Side-chain replacements in an antibody Fv against a bacterial replication protein

The target is a bacterial replication protein, or possibly one domain of it. The site consists mostly of loops, with two short helical stretches, and mixes charged and nonpolar residues.

Target sequence: MTPTSSRIQRVRQAGSEHQVVTVQSPKQASARYCKRPCPDCPWRVDAVGKWPAEAFRASAETAYDMATHTFACHSAGATNPRLCAGFLLRGADHNLSVRLERMHGRVGSDVEDGGQILYPSYVAMAVANGVPSNDPALQACRESYFEAQQVDSGEQ

Starting Fv: VH: EVQLVQSGAEVKKPGASVKVSCKASGYNFTRHPMHWVRQAPGQGLEWIGYIVPVADYTTYRRKFQGRVTMTADTSTSTVYMELSSLRSEDTAVYYCARGKNGSNLLAYWGQGTLVTVSS VL: DVQVTQSPSSLSASVGDRVTITCRSSQSLLYDGGKNYLSWYLHKPGKAPQLLIYEASNRASGVPDRFSGSGSGTDFTLTISSLQPEDFATYYCQQLYDPPNTFGQGTKVEIK

The two are predicted to dock like this:
């Protein structure tokens, strides 16, 4: 039962005006991914408030250790999903699906922030968008390599 | 309801500074960027920059870089835009504006603040 | 920076006329076959600007049906199907694809 194309796996309501759509890419297809943050990327700090807190609760699992669900580009839509560049840069370090795509060379090292200011981690993004820092959905989120590197760089 | 209320009109001499305030109500102030846009007499709308209060982050259009400073006071839900080294070309109506649902679609606008720079 | 240029700079029209205004972008505002990151605003002196159209073709809440947006990529059009007395104003497009989110220079619609 391995799908041959991307498909919508799950649709969840997030607030009165938004839905969270989970998309699973087939194993044999090349990953599609953004090289730069898209215009609607929630990982950009200037996108704060665009989506309800519930959306960030629902997608927190993408930042869990060994997670298989991924965070899609919000400008590309659900019909032709792509991996979000902000996610690849700040949220995907412990995501199993992304780690496998990187090991197989299907997601490269060519993702850049494009001069945009991004949140340092999923938790930082979620909290900025109204998820309480002690919310159960955030407790399993992993620290990004970027966030860990910044702490080392900021210390004497 | 979202409301943006700006400070009153200002008359300044060239070389001075002006600080315009924008008090926000009806929404979670820190979770929405605040933009500033101006219109000089006989000219079009000109985007100046924005501030993201939750991230303490600002972005300014290059022509204003070095002369504009935006700050936020979360305790009063107020954004300030300060423009220094004023010139007659800075005479304009200055607007604060907020995006719809945190987007850069400027759906909510302040009433405007006329700043006049004259010798 | 992404530049957007409007045409015409001004026009004269009568109540009931069909009015078209174009906006041309220096680069495509269409992201990967999805959304077009272009908005239209109405502005009257002494009043705050009003959002009319977002994502090239979607009317903002409360905007009358006579306003419509069309176009994709680099070329966009705002159409007022039957001009009303309250529609005499200056109209602006704005690109939202890349910061800085620049405005067009404006199109002034005047009574003939």
């Amino acid at each position: 039962m391995t799908p041959t194309s991307s498909r919508i796996q799950r649709v969840r309501q997030a607030g009165s005006e938004h839905q969270v759509v989970t998309v699973q890419s087939p194993k044999q297809a090349s990953a599609r991914y953004c090289k730069r943050p898209c215009p609607d990327c929630p990982w950009r700090v200037d996108a704060v408030g665009k989506w309800p807190a519930e959306a960030f609760r629902a997608s927190a699992e993408t930042a869990y250790d060994m997670a298989t669900h991924t965070f899609a580009c919000h400008s590309a839509g659900a019909t032709n999903p792509r991996l979000c560049a902000g996610f690849l840069l700040r949220g995907a370090d412990h995501n199993l699906s992304v780690r496998l795509e990187r090991m197989h060379g299907r997601v490269g090292s060519d993702v850049e922030d494009g001069g945009q200011i991004l949140y340092p981690s999923y938790v930082a993004m979620a909290v900025a968008n109204g998820v309480p820092s002690n919310d159960p959905a955030l407790q399993a989120c992993r620290e990004s390599y970027f966030e860990a590197q910044q702490v080392d760089s900021g210390e004497q | 309801e979202v409301q943006l209320v700006q400070s009153g009109a200002e008359v300044k001499k060239p070389g001075a500074s002006v600080k315009v305030s924008c008090k926000a109500s009806g929404y979670n102030f820190t979770r929405h960027p605040m933009h500033w846009v101006r219109q000089a007499p006989g000219q079009g709308l000109e985007w100046i920059g924005y501030i993201v209060p939750v991230a303490d982050y600002t972005t300014y259009r290059r022509k204003f870089q070095g002369r504009v400073t935006m700050t936020a006071d979360t305790s009063t839900s107020t954004v300030y835009m300060e423009l220094s080294s004023l010139r007659s070309e800075d005479t304009a109506v200055y607007y604060c504006a907020r995006g719809k649902n945190g987007s850069n679609l400027l759906a909510y606008w302040g009433q405007g603040t006329l700043v006049t720079v004259s010798s | 920076d992404v530049q957007v240029t409007q045409s015409p700079s001004s026009l004269s029209a009568s109540v009931g006329d069909r009015v078209t205004i174009t906006c041309r972008s220096s680069q495509s505002l269409l992201y990967d076959g999805g959304k077009n990151y272009l908005s239209w605003y109405l502005h009257k002196p002494g009043k705050a600007p009003q959002l009319l159209i977002y994502e090239a073709s979607n009317r903002a809440s409360g905007v009358p049906d006579r306003f419509s947006g069309s176009g994709s990529g680099t070329d966009f059009t705002l159409t007022i199907s039957s001009l009303q007395p309250e529609d005499f104003a200056t109209y602006y497009c704005q690109q939202l694809y890349d910061p800085p989110n620049t405005f067009g220079q404006g199109t002034k619609v005047e009574i003939k």

Nothing here rests on binding measurements; all structures and outcomes are predicted. HC and LC mark the antibody's heavy and light chains, and residues without either label belong to the target. Numbering runs sequentially along each chain, without an antibody scheme. Each variant is made from, and compared with, the best design so far.

1. LC Tyr31Thr replaces a CDR-L1 ring that lies against the target's Cys38, Pro39, Cys73 and Ser75. The prediction marks this as affinity-reducing, so the tyrosine stays. The variant has no reliably modelled pose, but threonine is probably too short to cover this cysteine and proline patch.

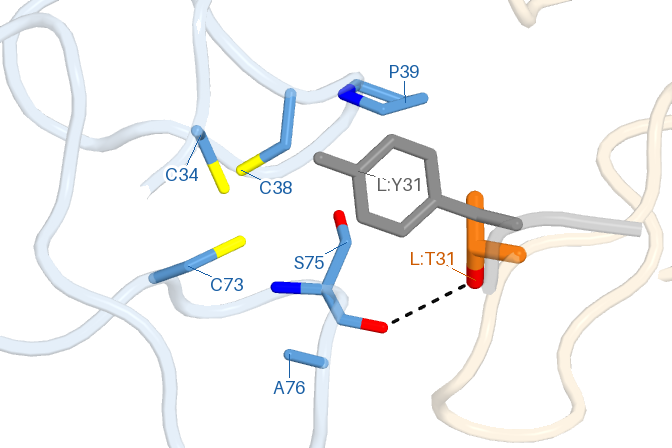
LC Tyr31Thr, with the old side chain in gray, the new one in orange and target residues, including Cys38, Pro39, Cys73 and Ser75, in blue. Only one of the repeated predictions is pictured each time, with dashes for its possible hydrogen bonds; the discussion ignores those that don't recur across predictions.

2. HC Tyr57Lys changes a CDR-H2 residue touching Val45 and Ile117, while HC Asn101Asp changes a CDR-H3 residue sharing a backbone hydrogen bond with Lys50. The pair goes down as a large predicted improvement on the best design so far, and both are kept. The lysine still contacts Ile117, and the aspartate only grazes Lys50. Attraction between those last two may help, though the contacts do not explain so large a gain or show which replacement supplies it.

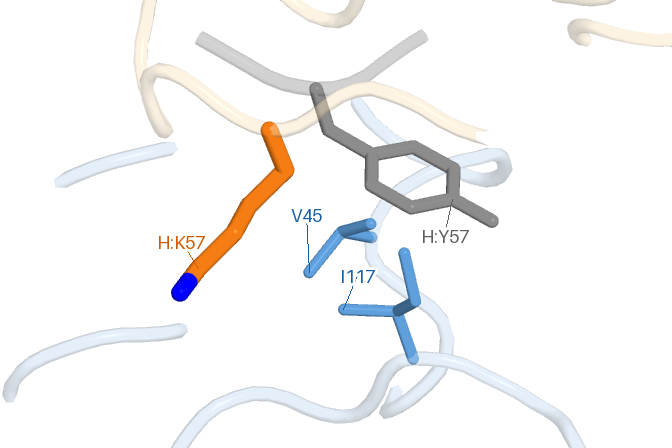
HC Tyr57Lys beside target Val45 and Ile117.

3. HC Val54Leu, HC Ser103Ile and LC Asp32Tyr come together. The valine touches Ala128, the serine has no lasting contact, and the aspartate forms salt bridges with Arg32 and Arg82. If all three are introduced, predicted binding is greatly impaired, so none is kept. The leucine still meets Ala128, the isoleucine reaches Asp40, Ala47 and Lys50, and the tyrosine rests on Ala76 and Arg82 without the salt bridges. HC Ala55 also loses Val45. Lost charge pairing or added bulk could be responsible.

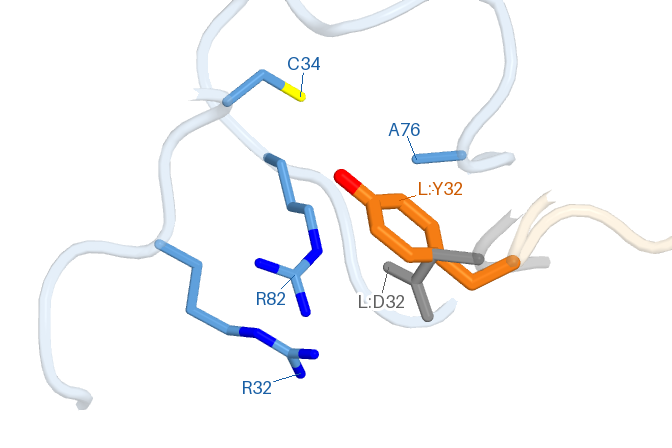
LC Asp32Tyr with target Arg32, Ala76 and Arg82.

4. HC Met34Leu, HC Val52Ile and LC Leu96Phe alter, respectively, a residue with no stable target contact, one against Val45 and one skimming Pro39. The set is computed to be strongly affinity-reducing and is dropped. The isoleucine adds Asp46, the other two contact the target much as before, and new contacts appear elsewhere with Gly49 and Cys34. None of this explains the loss, which might reflect disturbed packing within the antibody.

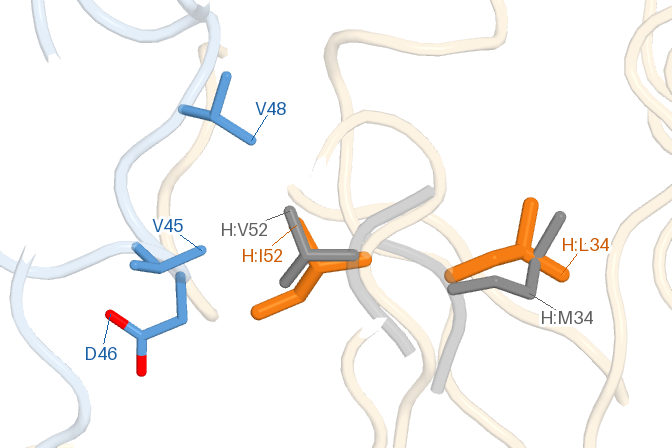
HC Val52Ile and HC Met34Leu with target Val45, Asp46 and Val48.

5. HC Ser103Gly removes a CDR-H3 side chain that has no consistent target partner. This registers as a predicted improvement on the best design so far and is carried forward. The glycine lightly touches Asp46, Ala47 and Val48, while HC Arg31 gains contact with Gly130 and HC His32 with Gly49. Its small size and backbone freedom probably let the heavy-chain loops settle closer.

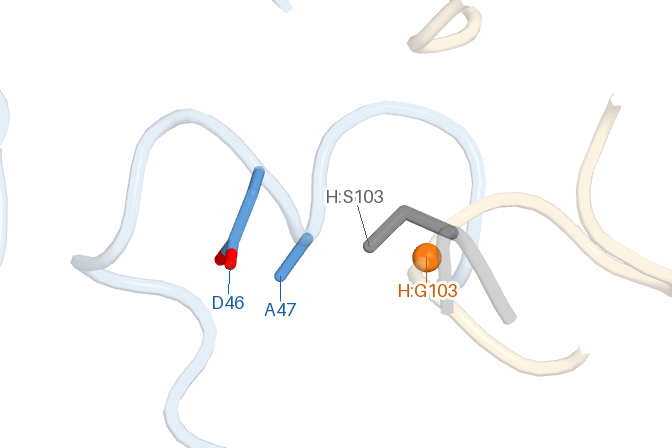
HC Ser103Gly next to target Asp46 and Ala47.

6. HC Arg31Lys shortens a CDR-H1 residue resting on Gly130, and LC Asp98Ser replaces the CDR-L3 salt-bridge partner of Arg36. With both in place, the modelled verdict is weaker binding, and neither is kept. The lysine only brushes Val48, Gly49 and Ala128 through Gly130, the serine makes no lasting contact, and HC His32 loses Gly49. Either looser packing or the missing salt bridge could account for it.

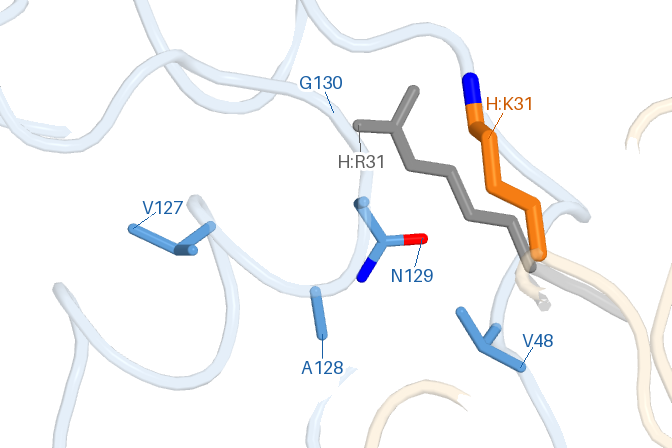
HC Arg31Lys with target Val48 and Val127 through Gly130.

7. HC Arg31Gly removes the side chain against Gly130, and HC Asp101Phe puts a ring where the backbone bonds to Lys50. The predicted effect is strongly affinity-reducing, so both are discarded. The glycine makes a backbone hydrogen bond with Gly49, and the phenylalanine keeps the Lys50 bond while leaning on that residue. These contacts apparently cannot make up for losing one or both charged side chains.

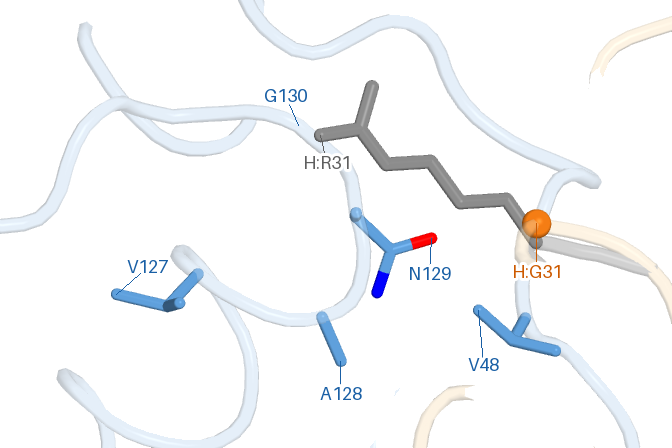
HC Arg31Gly near target Val48, Ala128, Asn129 and Gly130.

8. HC Asn104Ser shortens a CDR-H3 residue that hydrogen-bonds to Asp46. Predicted binding shows essentially no change from the best design so far, which keeps its asparagine. The serine hardly reaches Asp46 and HC His32 loses Gly49, suggesting that neither interaction is essential.

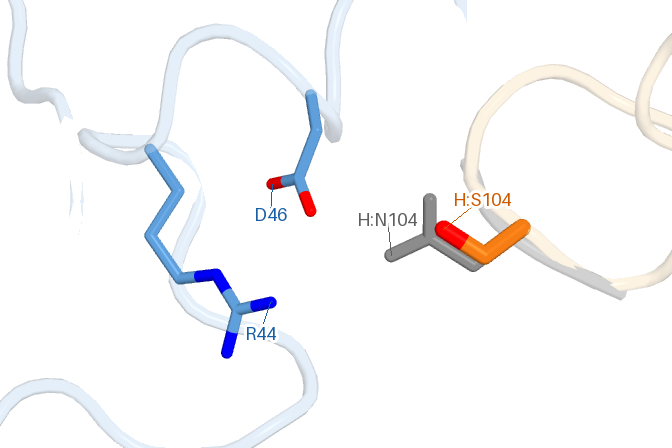
HC Asn104Ser with target Arg44 and Asp46.

9. HC Arg31Tyr, HC Val52Ile and LC Asp32Ser change the residues that meet Gly130, the Val45 and Val48 pair, and Arg82, respectively. If they go in together, binding is expected to suffer greatly, and they are not kept. The complex cannot be modelled with confidence, so no particular contact can be blamed.

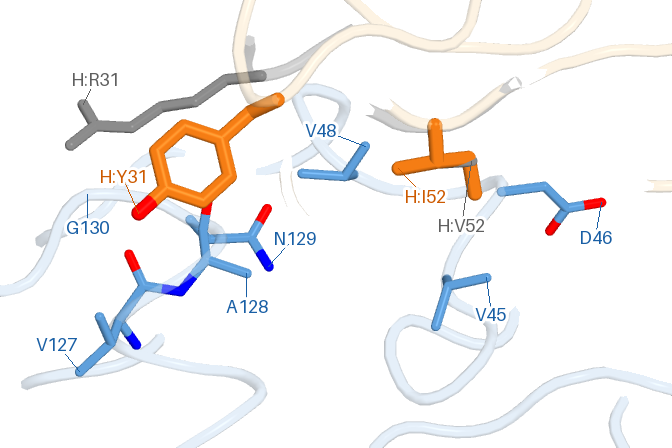
HC Arg31Tyr and HC Val52Ile laid onto the earlier design's pose, with target Val45, Val48 and Gly130.

10. HC Gly102Ala adds a methyl group where CDR-H3 skims Val48, Gly49 and Lys50. The prediction labels it strongly affinity-reducing, so glycine stays. The alanine contacts Lys50, but HC His32 loses Gly49 and LC Asp98 loses its salt bridge to Arg36. Changes in both chains suggest that even a methyl alters the loop's shape or the antibody's seating.

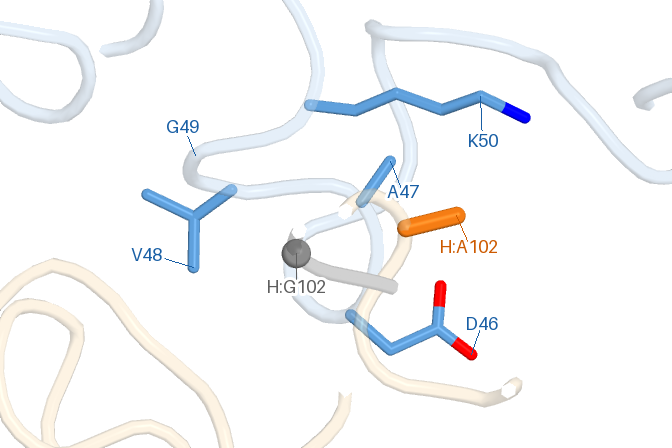
HC Gly102Ala alongside target Asp46 through Lys50.

11. HC Asn104Leu swaps the amide bonded to Asp46 for a nonpolar group of similar size. It counts as a predicted regression from the best design so far and is dropped. The leucine lies against Asp46, which now hydrogen-bonds to HC Tyr50, and HC Asp101 comes near the like-charged Glu17. Since serine is tolerated, the likely cost is a greasy group against a carboxylate, more than the lost bond.

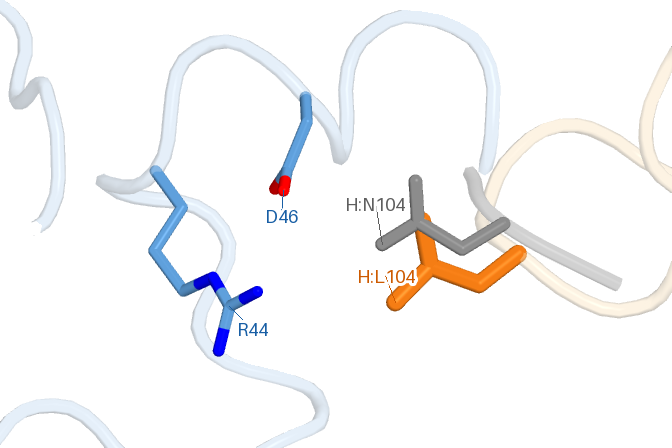
HC Asn104Leu with target Arg44 and Asp46.

12. HC Ala55Val, LC Lys35Arg and LC Tyr97Trp enlarge residues that respectively touch Val45, pair with Asp40 and graze Pro39. With these introduced, the computed verdict is improved binding, and all three are kept. The valine reaches Tyr119 as well as Val45, the arginine retains Asp40 and hydrogen-bonds to the His74 backbone, and the tryptophan sits against Pro39. LC Asp98 gains a salt bridge to Arg44, while HC Lys57 loses a contact with Val45 and LC Pro99 one with Gln116. Extending existing contacts with similar chemistry plausibly helps, but no single replacement can take the credit.

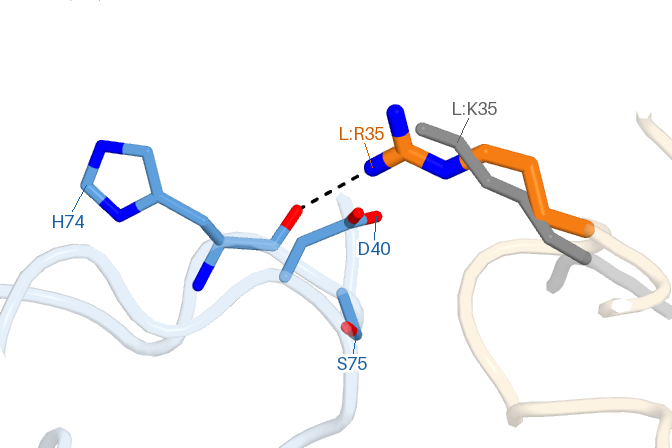
LC Lys35Arg with target Asp40, His74 and Ser75.

13. HC Arg31Tyr replaces the arginine on Gly130, and LC Arg35Lys reverts the one holding Asp40 and His74. This pair is modelled as strongly affinity-reducing, so both arginines stay. The tyrosine meets Ala128 instead, and the lysine keeps Asp40 but not His74. LC Asp98 loses Arg44, although HC Gly103 gains a backbone bond to Asp46. Either arginine may matter, perhaps for its reach and hydrogen bonding.

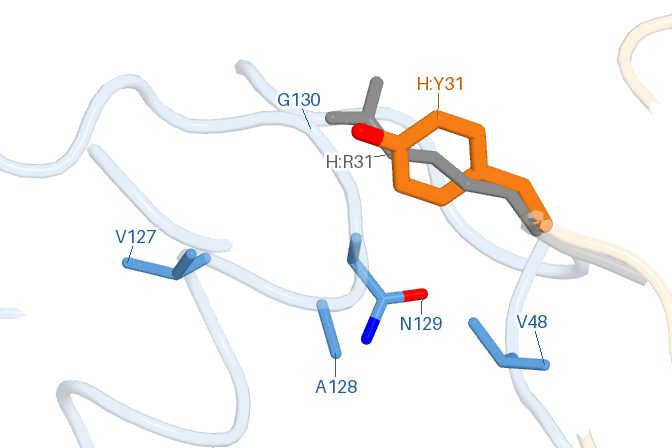
HC Arg31Tyr near target Val48, Ala128 and Gly130.

14. LC Asp32Ser, now alone, removes the carboxylate paired with Arg32 and Arg82. Predicted binding comes out about level with the best design so far, which remains unchanged. The serine just brushes Ala76 and Arg82, and HC Gly103 gains a backbone bond to Asp46. The salt bridges may be worth little in water, or be offset by that bond. This hints that the HC replacements drive the loss in variant 9.

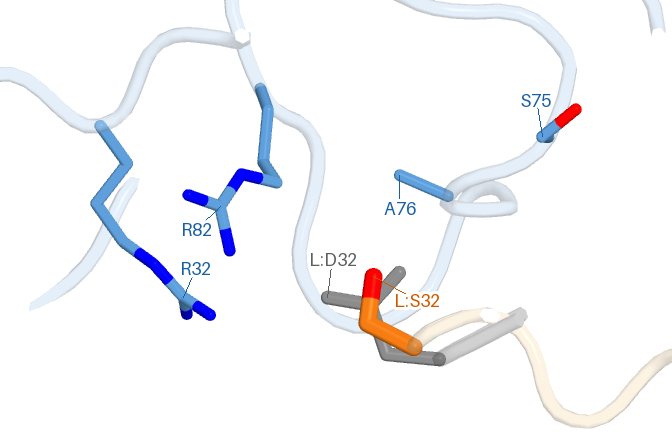
LC Asp32Ser with target Arg32, Ala76 and Arg82.

15. HC Val54Tyr enlarges the residue on Ala128, and LC Tyr31Phe strips the hydroxyl from the ring over the cysteine and proline patch. Alongside them, LC Tyr37Asp replaces a ring that touches Pro39 and hydrogen-bonds to Asp40 and Ser75. If all are made, predicted binding is severely impaired, and none is kept. No trustworthy pose emerges. Repulsion between the new aspartate and Asp40 is a plausible cause, though it is not isolated.

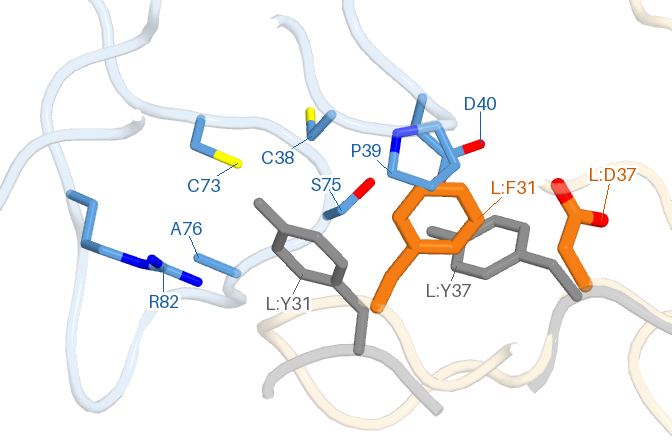
LC Tyr31Phe and LC Tyr37Asp laid onto the earlier design's pose, with target Cys38, Pro39, Asp40, Cys73 and Ser75.

The best design overall is variant 12, carrying HC Ala55Val, HC Tyr57Lys, HC Asn101Asp, HC Ser103Gly, LC Lys35Arg and LC Tyr97Trp. It is predicted to bind far better than the start, with a confidently modelled interface.

Final Fv: VH: EVQLVQSGAEVKKPGASVKVSCKASGYNFTRHPMHWVRQAPGQGLEWIGYIVPVVDKTTYRRKFQGRVTMTADTSTSTVYMELSSLRSEDTAVYYCARGKDGGNLLAYWGQGTLVTVSS VL: DVQVTQSPSSLSASVGDRVTITCRSSQSLLYDGGRNYLSWYLHKPGKAPQLLIYEASNRASGVPDRFSGSGSGTDFTLTISSLQPEDFATYYCQQLWDPPNTFGQGTKVEIK

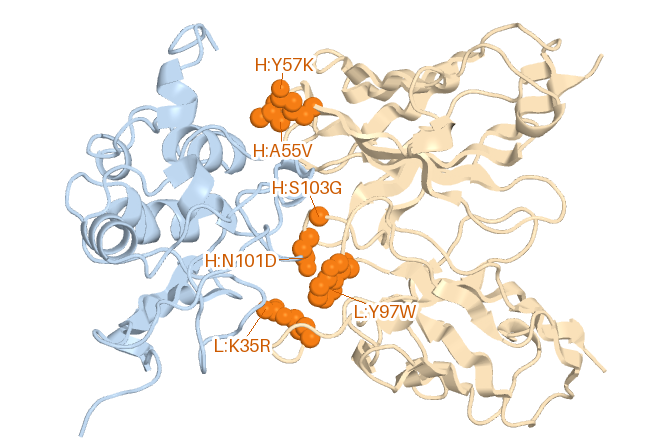
The whole final complex, with the target in pale blue, the antibody in pale orange and side chains that differ from the start as orange spheres.

On the light chain, the predictions favor aromatic rings around Pro39: LC Tyr31, LC Tyr37 and LC Trp97, of which only the first is tested alone. Complementary charges flank them, with LC Arg35 facing Asp40 and LC Asp98 facing Arg36 and Arg44. LC Asp32 can give way to serine despite its salt bridges.

On the heavy chain, they favor compact nonpolar residues (HC Pro33, HC Val52, HC Val54 and HC Val55) over Val45, Val48, Tyr119 and Ala128, along with HC Lys57 and HC Asp101, which improve the prediction as a pair. CDR-H3 does best with HC Gly102, HC Gly103 and a small polar residue at HC position 104, facing Asp46.

The clearest things to avoid are threonine in place of LC Tyr31, even a methyl at HC position 102, and leucine at HC position 104. HC Arg31 is also best left alone, since every variant replacing it has weaker predicted binding, although each carries other replacements too.